A protein surface that mixes aromatic and aliphatic side chains with charged ones poses a double problem: a binder must cover the nonpolar groups without stripping water from charges that it leaves unpaired. The HIT domain-containing protein from Glaciecola presented such a surface to a nanobody of 116 residues.

Target sequence: MKFELDQRLQNDSFFVYKLPLSQVRLINDRQFIWCVLIPEINNITEIIELNEAQQAALWQESAMLSRALQKGFYPDKLNVAAIGNIVSQLHVHHLCRFKVDIAWPAPVWGRQPMVGYEENKHGMLSEKISKLLKEQQSL

Starting nanobody: EVQLVESGGGLVQAGGSLRLFCAASGFPVEDYQMAWLRQAPGKRREWVALIIDEEVKMYADSVKDRFTISRDNAKNTVSLQMNSLKPEDTAIYFCARILGRGRLLWGQGTQVTVSS

Folding the sequences together gives this model.
């Protein structure tokens, strides 16, 4: 059965890279370097609904994405969270936080409206993240 | 051989505008995160603006919507457009290259003085 991405996630993000279990997408909010990790399994809303092997794969892929973001952007902190109150399909936020970012030190969820990338201007950033993830897979 | 040289500072009246420039040599600015910081007399150096990508820029709350960081990759420069200047914007402004883990490569700075 083909994985079907939630339409809100699809509309609010750009595809970046496919890992063995999950796809990585860039959230359309240029105020942050903000990715989501989405296990490609239908009808999953919580991490505990994954089997043991899938949970292990998710954490390994989260570590790969976290290392890629750290190497590429030197954030002051990474924030990693599964929320899902609006979009229930399981997606795990991974975002770079900087002491100068608009929301510091608060969490970003529910704070201010998204500010989208200009038309087709996310491409260089998406490519950089994709390259960094490809490097992590080769380790 | 890696250097950052700021220019464009000066005296300006409150409400005015000024554009600072940072000429980089020894590296292409497009490959690095670049920043502007400032230091007012008797105060600690503070972040003003950070450019991570052409689309991803961050600003201190005190300058948001008044200042714009940008870079010109062909000229290998970083600039700071400063509008609606206030006396509290008076400071030495420094261009910096981010090295990671809180480390920065600095320029010599350029003085901005905003009179009331």
């Amino acid at each position: 059965m083909k994985f079907e991405l939630d339409q809100r996630l699809q509309n609010d993000s750009f595809f970046v890279y496919k890992l063995p279990l999950s796809q990585v997408r860039l959230i359309n909010d240029r105020q942050f370097i903000w990715c989501v990790l989405i296990p490609e399994i239908n009808n999953i809303t919580e991490i505990i609904e994954l089997n043991e092997a899938q949970q292990a794969a998710l954490w390994q892929e989260s570590a790969m994405l976290s290392r890629a973001l750290q190497k590429g952007f030197y954030p002051d902190k990474l924030n990693v969270a599964a929320i899902g109150n609006i979009v229930s399909q399981l997606h795990v936020h991974h975002l770079c936080r900087f002491k100068v970012d608009i929301a510091w030190p608060a969490p970003v969820w529910g704070r201010q409206p998204m500010v989208g990338y200009e038309e087709n201007k996310h491409g260089m950033l998406s490519e950089k993240i994709s390259k960094l993830l490809k490097e992590q897979q080769s380790l | 051989e890696v250097q950052l040289v700021e220019s464009g500072g000066g005296l300006v009246q409150a409400g005015g505008s000024l554009r600072l420039f940072c000429a980089a040599s020894g590296f292409p600015v497009e490959d690095y995160q670049m920043a502007w910081l400032r230091q007012a007399p008797g105060k600690r150096r503070e972040w003003v603006a950070l450019i991570i990508d052409e689309e991803v820029k961050m600003y201190a709350d005190s300058v948001k919507d008044r200042f714009t960081i940008s870079r010109d990759n062909a000229k290998n420069t970083v600039s700071l457009q400063m509008n609606s200047l206030k006396p509290e914007d008076t400071a030495i402004y420094f261009c910096a290259r981010i090295l990671g883990r809180g480390r920065l490569l600095w320029g010599q700075g350029t003085q901005v003085t905003v009179s009331s």

All structures were predicted, and every judgment of binding was computed from them rather than measured. Residues are numbered sequentially along each chain, not by an antibody scheme. Each mutant was made from, and compared with, the best design so far, called the baseline.

With M58E, the target was predicted to be held far more weakly. Met58, in the binder's CDR2, had rested against target Phe98, Val100 and Asp101, and the mutant could not be placed with confidence. A carboxylate was probably ill suited to two nonpolar neighbours and a like charge.

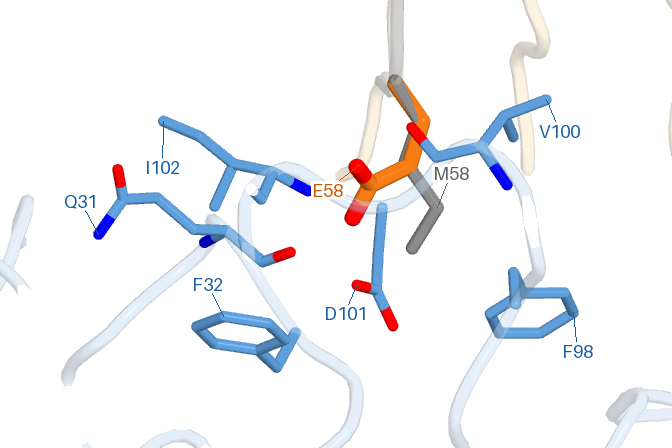
M58E laid onto the baseline pose, with the old side chain gray, the new one orange, and target residues, including Phe98, Val100 and Asp101, blue. Here and below, any dashes link polar atoms that lie close in one sampled model; only those that persist from model to model count as bonds in the text.

The modelled interface of I52G was much poorer than that of the baseline. Ile52 of CDR2 had contacted a hydrophobic cluster on the target, formed by Ile33, Phe73 and Phe98. Glycine has no side chain to cover these groups, which may explain why no reliable complex emerged.

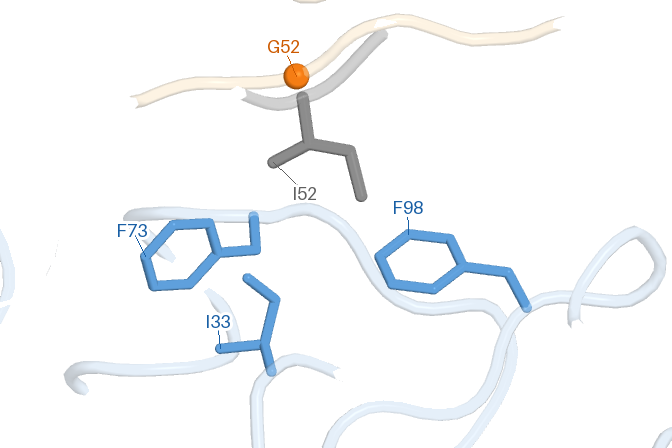
I52G laid onto the baseline pose, with target Ile33, Phe73 and Phe98.

In the case of E55G, predicted affinity fell sharply. Glu55 of CDR2 had formed a salt bridge with target Arg30 and a hydrogen bond to the backbone of Glu118, while lying against Tyr117, Glu118 and Lys121. Glycine could supply none of these side-chain interactions, and the binding mode became uncertain.

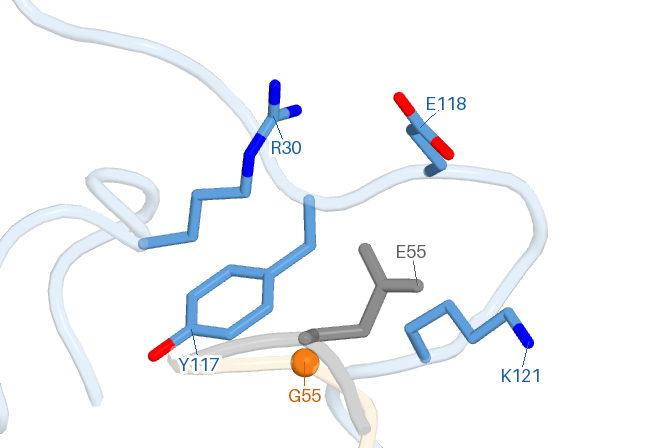
E55G beside target Arg30, Tyr117, Glu118 and Lys121.

The D53S + Y59F mutant was computed to be a worse binder than the baseline. Both CDR2 residues had been peripheral, Asp53 grazing target Met124 and Leu125, and Tyr59 grazing Val100. The mutant had no dependable placement, and the loss could not be assigned to either change.

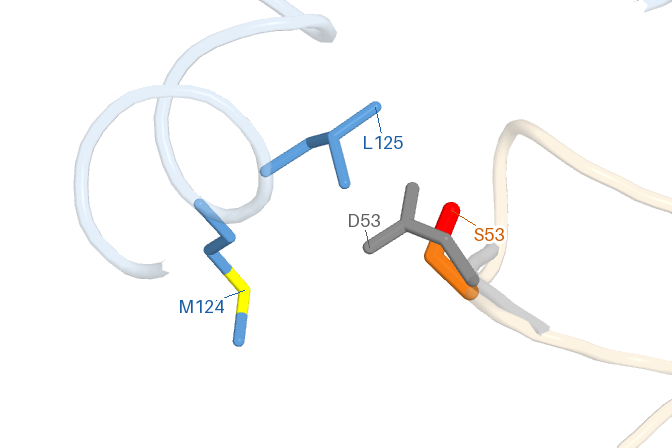
D53S beside target Met124 and Leu125.

For G100R, the computed verdict was destabilizing for binding. Gly100 of CDR3 had only brushed target Tyr74. A long cationic side chain may have crowded this spot or restricted the loop, but the model was too uncertain to tell. The starting design remained the baseline.

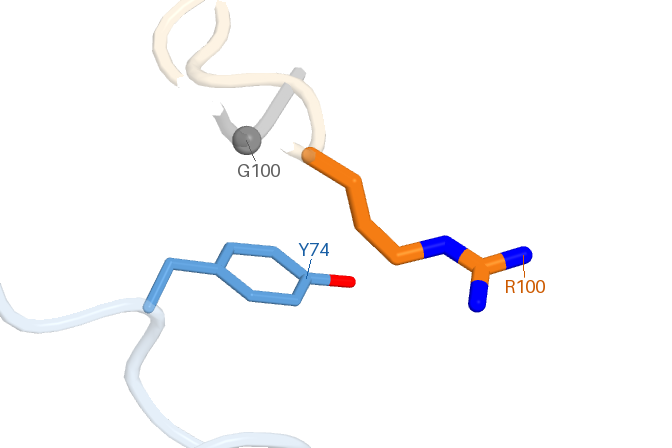
G100R beside target Tyr74.

Summed up briefly, the prediction for Q33P + G102N was far better, and this mutant became the baseline. In CDR1, Gln33 had contacted target Phe73 and hydrogen-bonded to its backbone. Proline gave up that bond but lay against both Phe73 and Tyr74, and binder Tyr32 now reached Tyr74 as well. In CDR3, Asn102 formed a hydrogen bond to target Lys99, where glycine had made no lasting contact, while in CDR2 Glu55 lost its hold on target Glu118. A proline ring pairs well with aromatic faces and stiffens a loop, a plausible source of the gain, although the two changes were not tested separately.

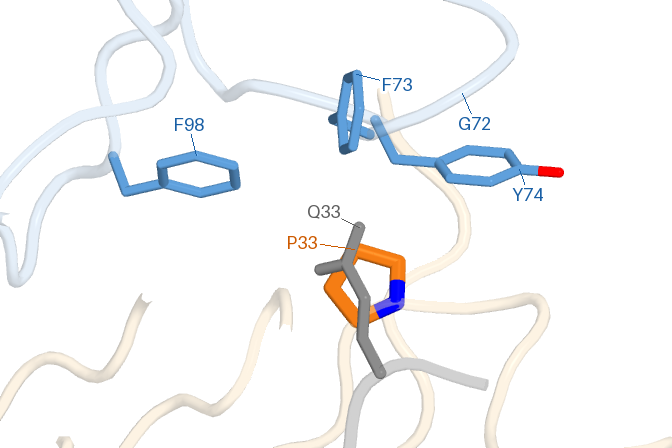
Q33P among target Gly72, Phe73, Tyr74 and Phe98.

With P33I + I98F, the target was expected to be gripped much more loosely. The new isoleucine in CDR1 kept target Phe73 but not Tyr74, and binder Tyr32 and Asn102 lost their contacts with Tyr74 and Lys99, respectively. The new phenylalanine in CDR3 did settle against Tyr74, which binder Ile98 had only skimmed, and binder Glu55 gained contacts with target Arg30 and Glu118. These additions evidently did not compensate.

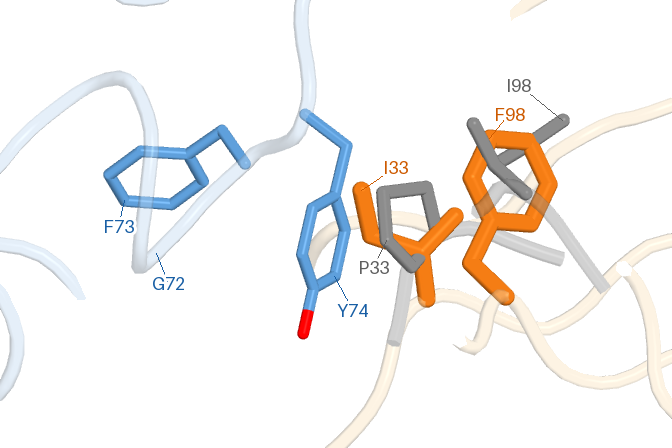
P33I + I98F beside target Gly72, Phe73 and Tyr74.

The predicted interface of V56Y was far inferior to that of the baseline. Val56 of CDR2 had fitted among target Arg30, Ile33 and Tyr117. The mutant gave no trustworthy complex, suggesting that a phenol ring was too large for a space that suited valine.

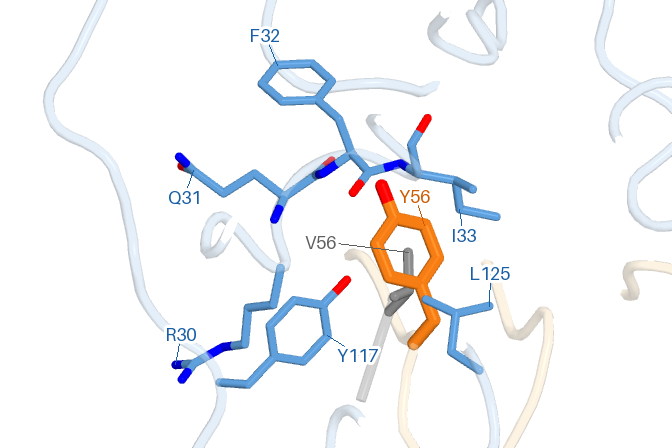
V56Y with nearby target residues, including Arg30, Ile33 and Tyr117.

Following P33L, computed affinity dropped steeply. Like isoleucine at this CDR1 position, leucine touched target Phe73 but not Tyr74, and the same contacts of binder Tyr32 and Asn102 disappeared. This single change indicated that proline itself mattered and that hydrophobicity alone was insufficient, perhaps because the ring set the shape of the loop.

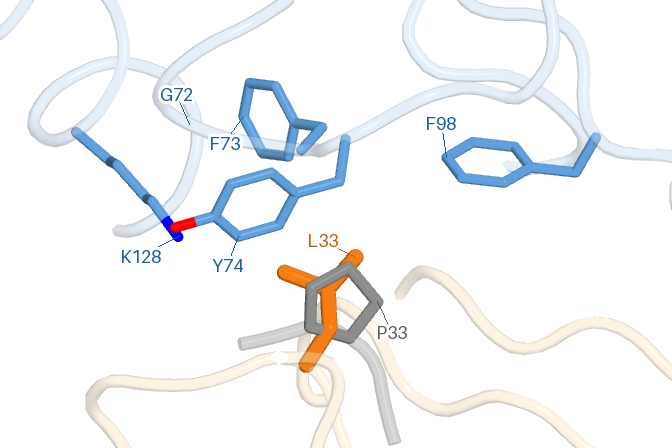
P33L with nearby target residues, including Phe73 and Tyr74.

The P33W mutant was predicted to be a far weaker binder than the baseline. An indole might in principle stack on target Phe73 or Tyr74, both of which proline had contacted, but no convincing arrangement was found. The position apparently required compactness or backbone restraint more than aromatic surface.

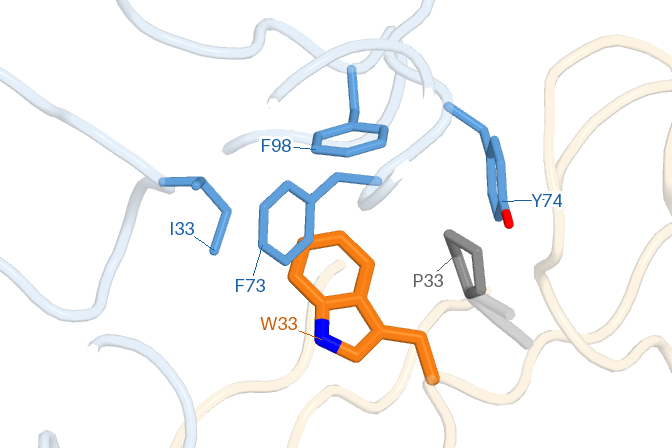
P33W among target Ile33, Phe73, Tyr74 and Phe98.

For M58I, the modelled effect on binding was about neutral, and methionine was retained. Isoleucine at this CDR2 position kept the contacts with target Val100 and Asp101 but lost that with Phe98. Set beside M58E, the result suggested that nonpolar character mattered more here than exact shape.

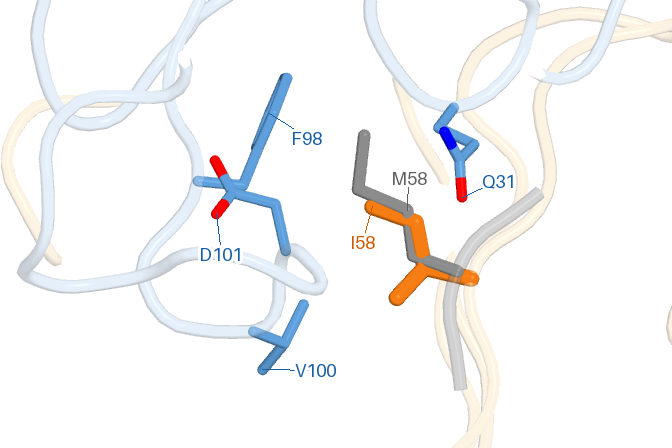
M58I beside target Gln31, Phe98, Val100 and Asp101.

In short, I52T + G100A was predicted to be far worse. Threonine put a smaller, polar side chain where binder Ile52 had met target Ile33, Phe73 and Phe98, while alanine added a methyl group to CDR3 near target Tyr74. The complex could not be modelled confidently. Poorer coverage of the hydrophobic cluster would agree with I52G, but either change could have contributed.

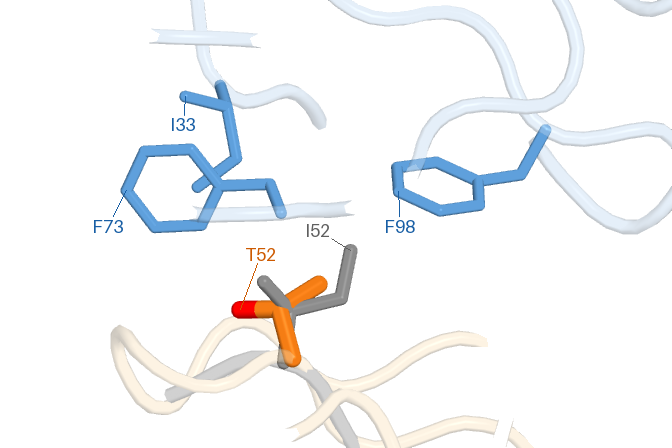
I52T laid onto the baseline pose, with target Ile33, Phe73 and Phe98.

With P33I + V56I, the predicted hold on the target was far weaker. The binder lost the proline that had faced target Phe73 and Tyr74, and gained an extra carbon where Val56 had met target Arg30, Ile33 and Tyr117. No clear binding mode resulted. Because replacing proline had been so costly elsewhere, little could be concluded about V56I itself.

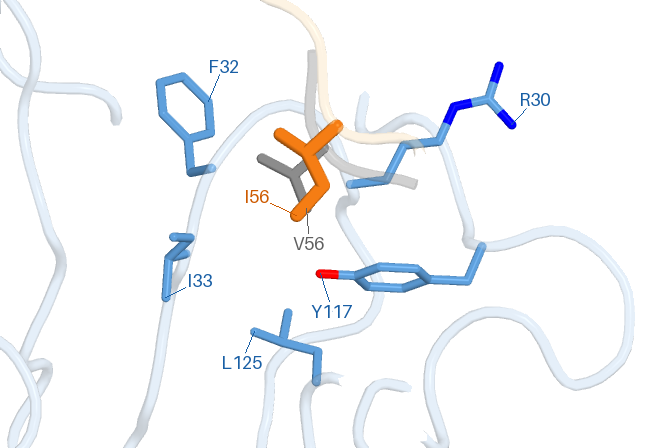
V56I with nearby target residues, including Arg30, Ile33 and Tyr117.

The computed interface of L104F was better than that of the baseline, and the change was carried forward. Neither leucine nor phenylalanine at this CDR3 position made a persistent contact with the target. Elsewhere, binder Glu55 recovered its hydrogen bond to the backbone of target Glu118, and binder Asn102 lost its bond to Lys99. The benefit was presumably indirect, perhaps arising from packing within the nanobody.

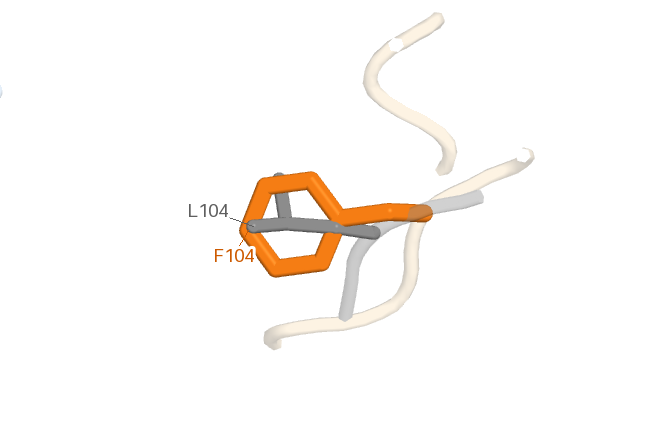
L104F, with no target residue close enough to be drawn.

In the case of E54V, expected affinity decreased. This CDR2 position had no stable contact with the target as either glutamate or valine, so the contacts did not explain the result.

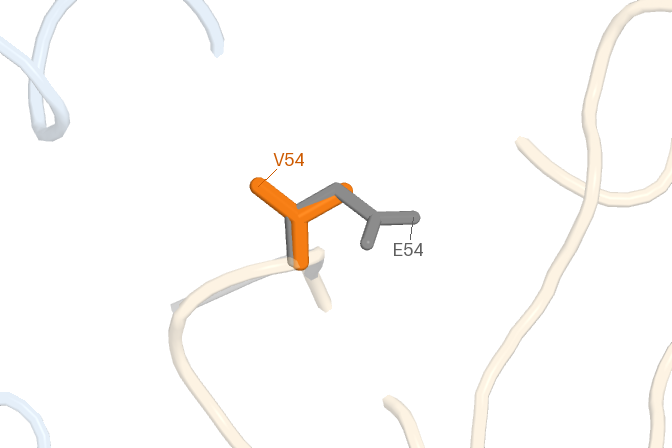
E54V, with no target residue near enough to appear.

The I98P mutant was predicted to be a better binder, and it became the baseline. Proline, like the isoleucine before it, only skimmed target Tyr74, so the contacts offered no explanation. One possibility is that it restrained CDR3 in a conformation suited to binding.

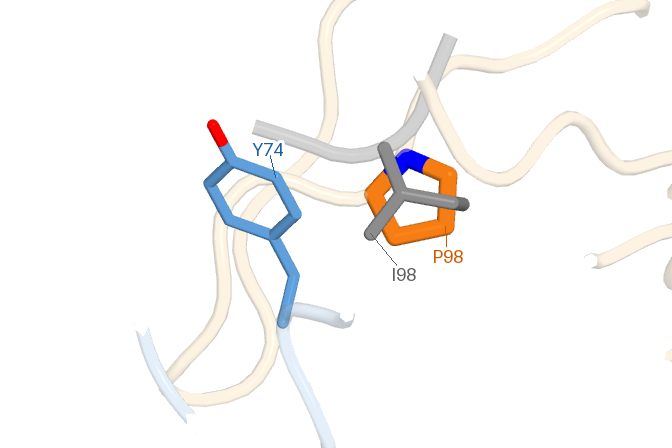
I98P beside target Tyr74.

For R101F, the computed verdict was roughly neutral, and the change was not kept. Arg101 of CDR3 had lightly touched target Pro75. Phenylalanine brushed Gln70, Pro75 and Asp76, and the backbone of binder Asn102 gained a hydrogen bond to target Asp76. These added contacts brought no evident net advantage.

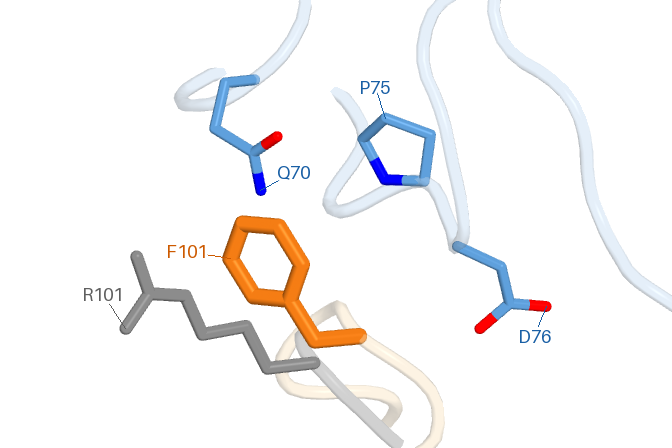
R101F beside target Gln70, Pro75 and Asp76.

In a word, the prediction for D53W was worse. Asp53 of CDR2 had scarcely reached target Met124 and Leu125, whereas tryptophan pressed against both and against Lys128, so the loss came despite fuller contact. Since D53S + Y59F had also fared worse, aspartate may have helped through its charge or by supporting the loop.

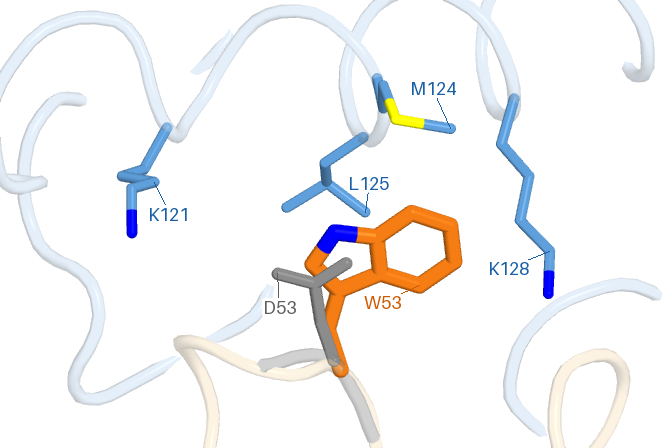
D53W beside target Lys121, Met124, Leu125 and Lys128.

The best design overall carried Q33P + I98P + G102N + L104F. It was predicted to bind far better than the starting nanobody, and its interface was modelled with confidence.

Final nanobody: EVQLVESGGGLVQAGGSLRLFCAASGFPVEDYPMAWLRQAPGKRREWVALIIDEEVKMYADSVKDRFTISRDNAKNTVSLQMNSLKPEDTAIYFCARPLGRNRFLWGQGTQVTVSS

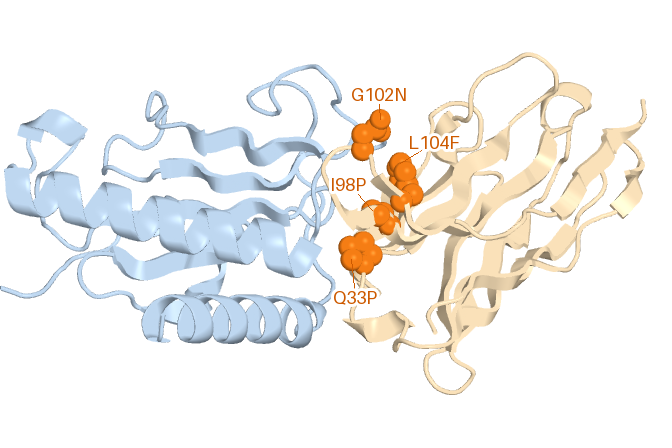
The final complex, with the target pale blue, the binder pale orange, and side chains that differ from the start as orange spheres.

Taken together, the predictions favored an interface carried by CDR2 and CDR1. In CDR2, they preferred nonpolar Ile52 over target Ile33, Phe73 and Phe98, compact Val56 beside target Ile33 and Tyr117, and methionine or isoleucine at position 58 against target Val100. Binder Glu55 supplied the charged partner for target Arg30. Binder Leu50 and framework Trp47 also covered Val100, and the backbone of binder Asp31 hydrogen-bonded to target Lys128, although these three positions were never varied.

In CDR1, the predictions favored proline at position 33 against target Phe73 and Tyr74, with binder Tyr32 alongside. In CDR3, they favored Pro98 and Phe104, which made little or no contact and may have acted through loop shape. They disfavored glycine at binder position 52 or 55, a carboxylate at 58, a large aromatic group at 53 or 56, valine at 54, arginine at 100, and every tested replacement of Pro33.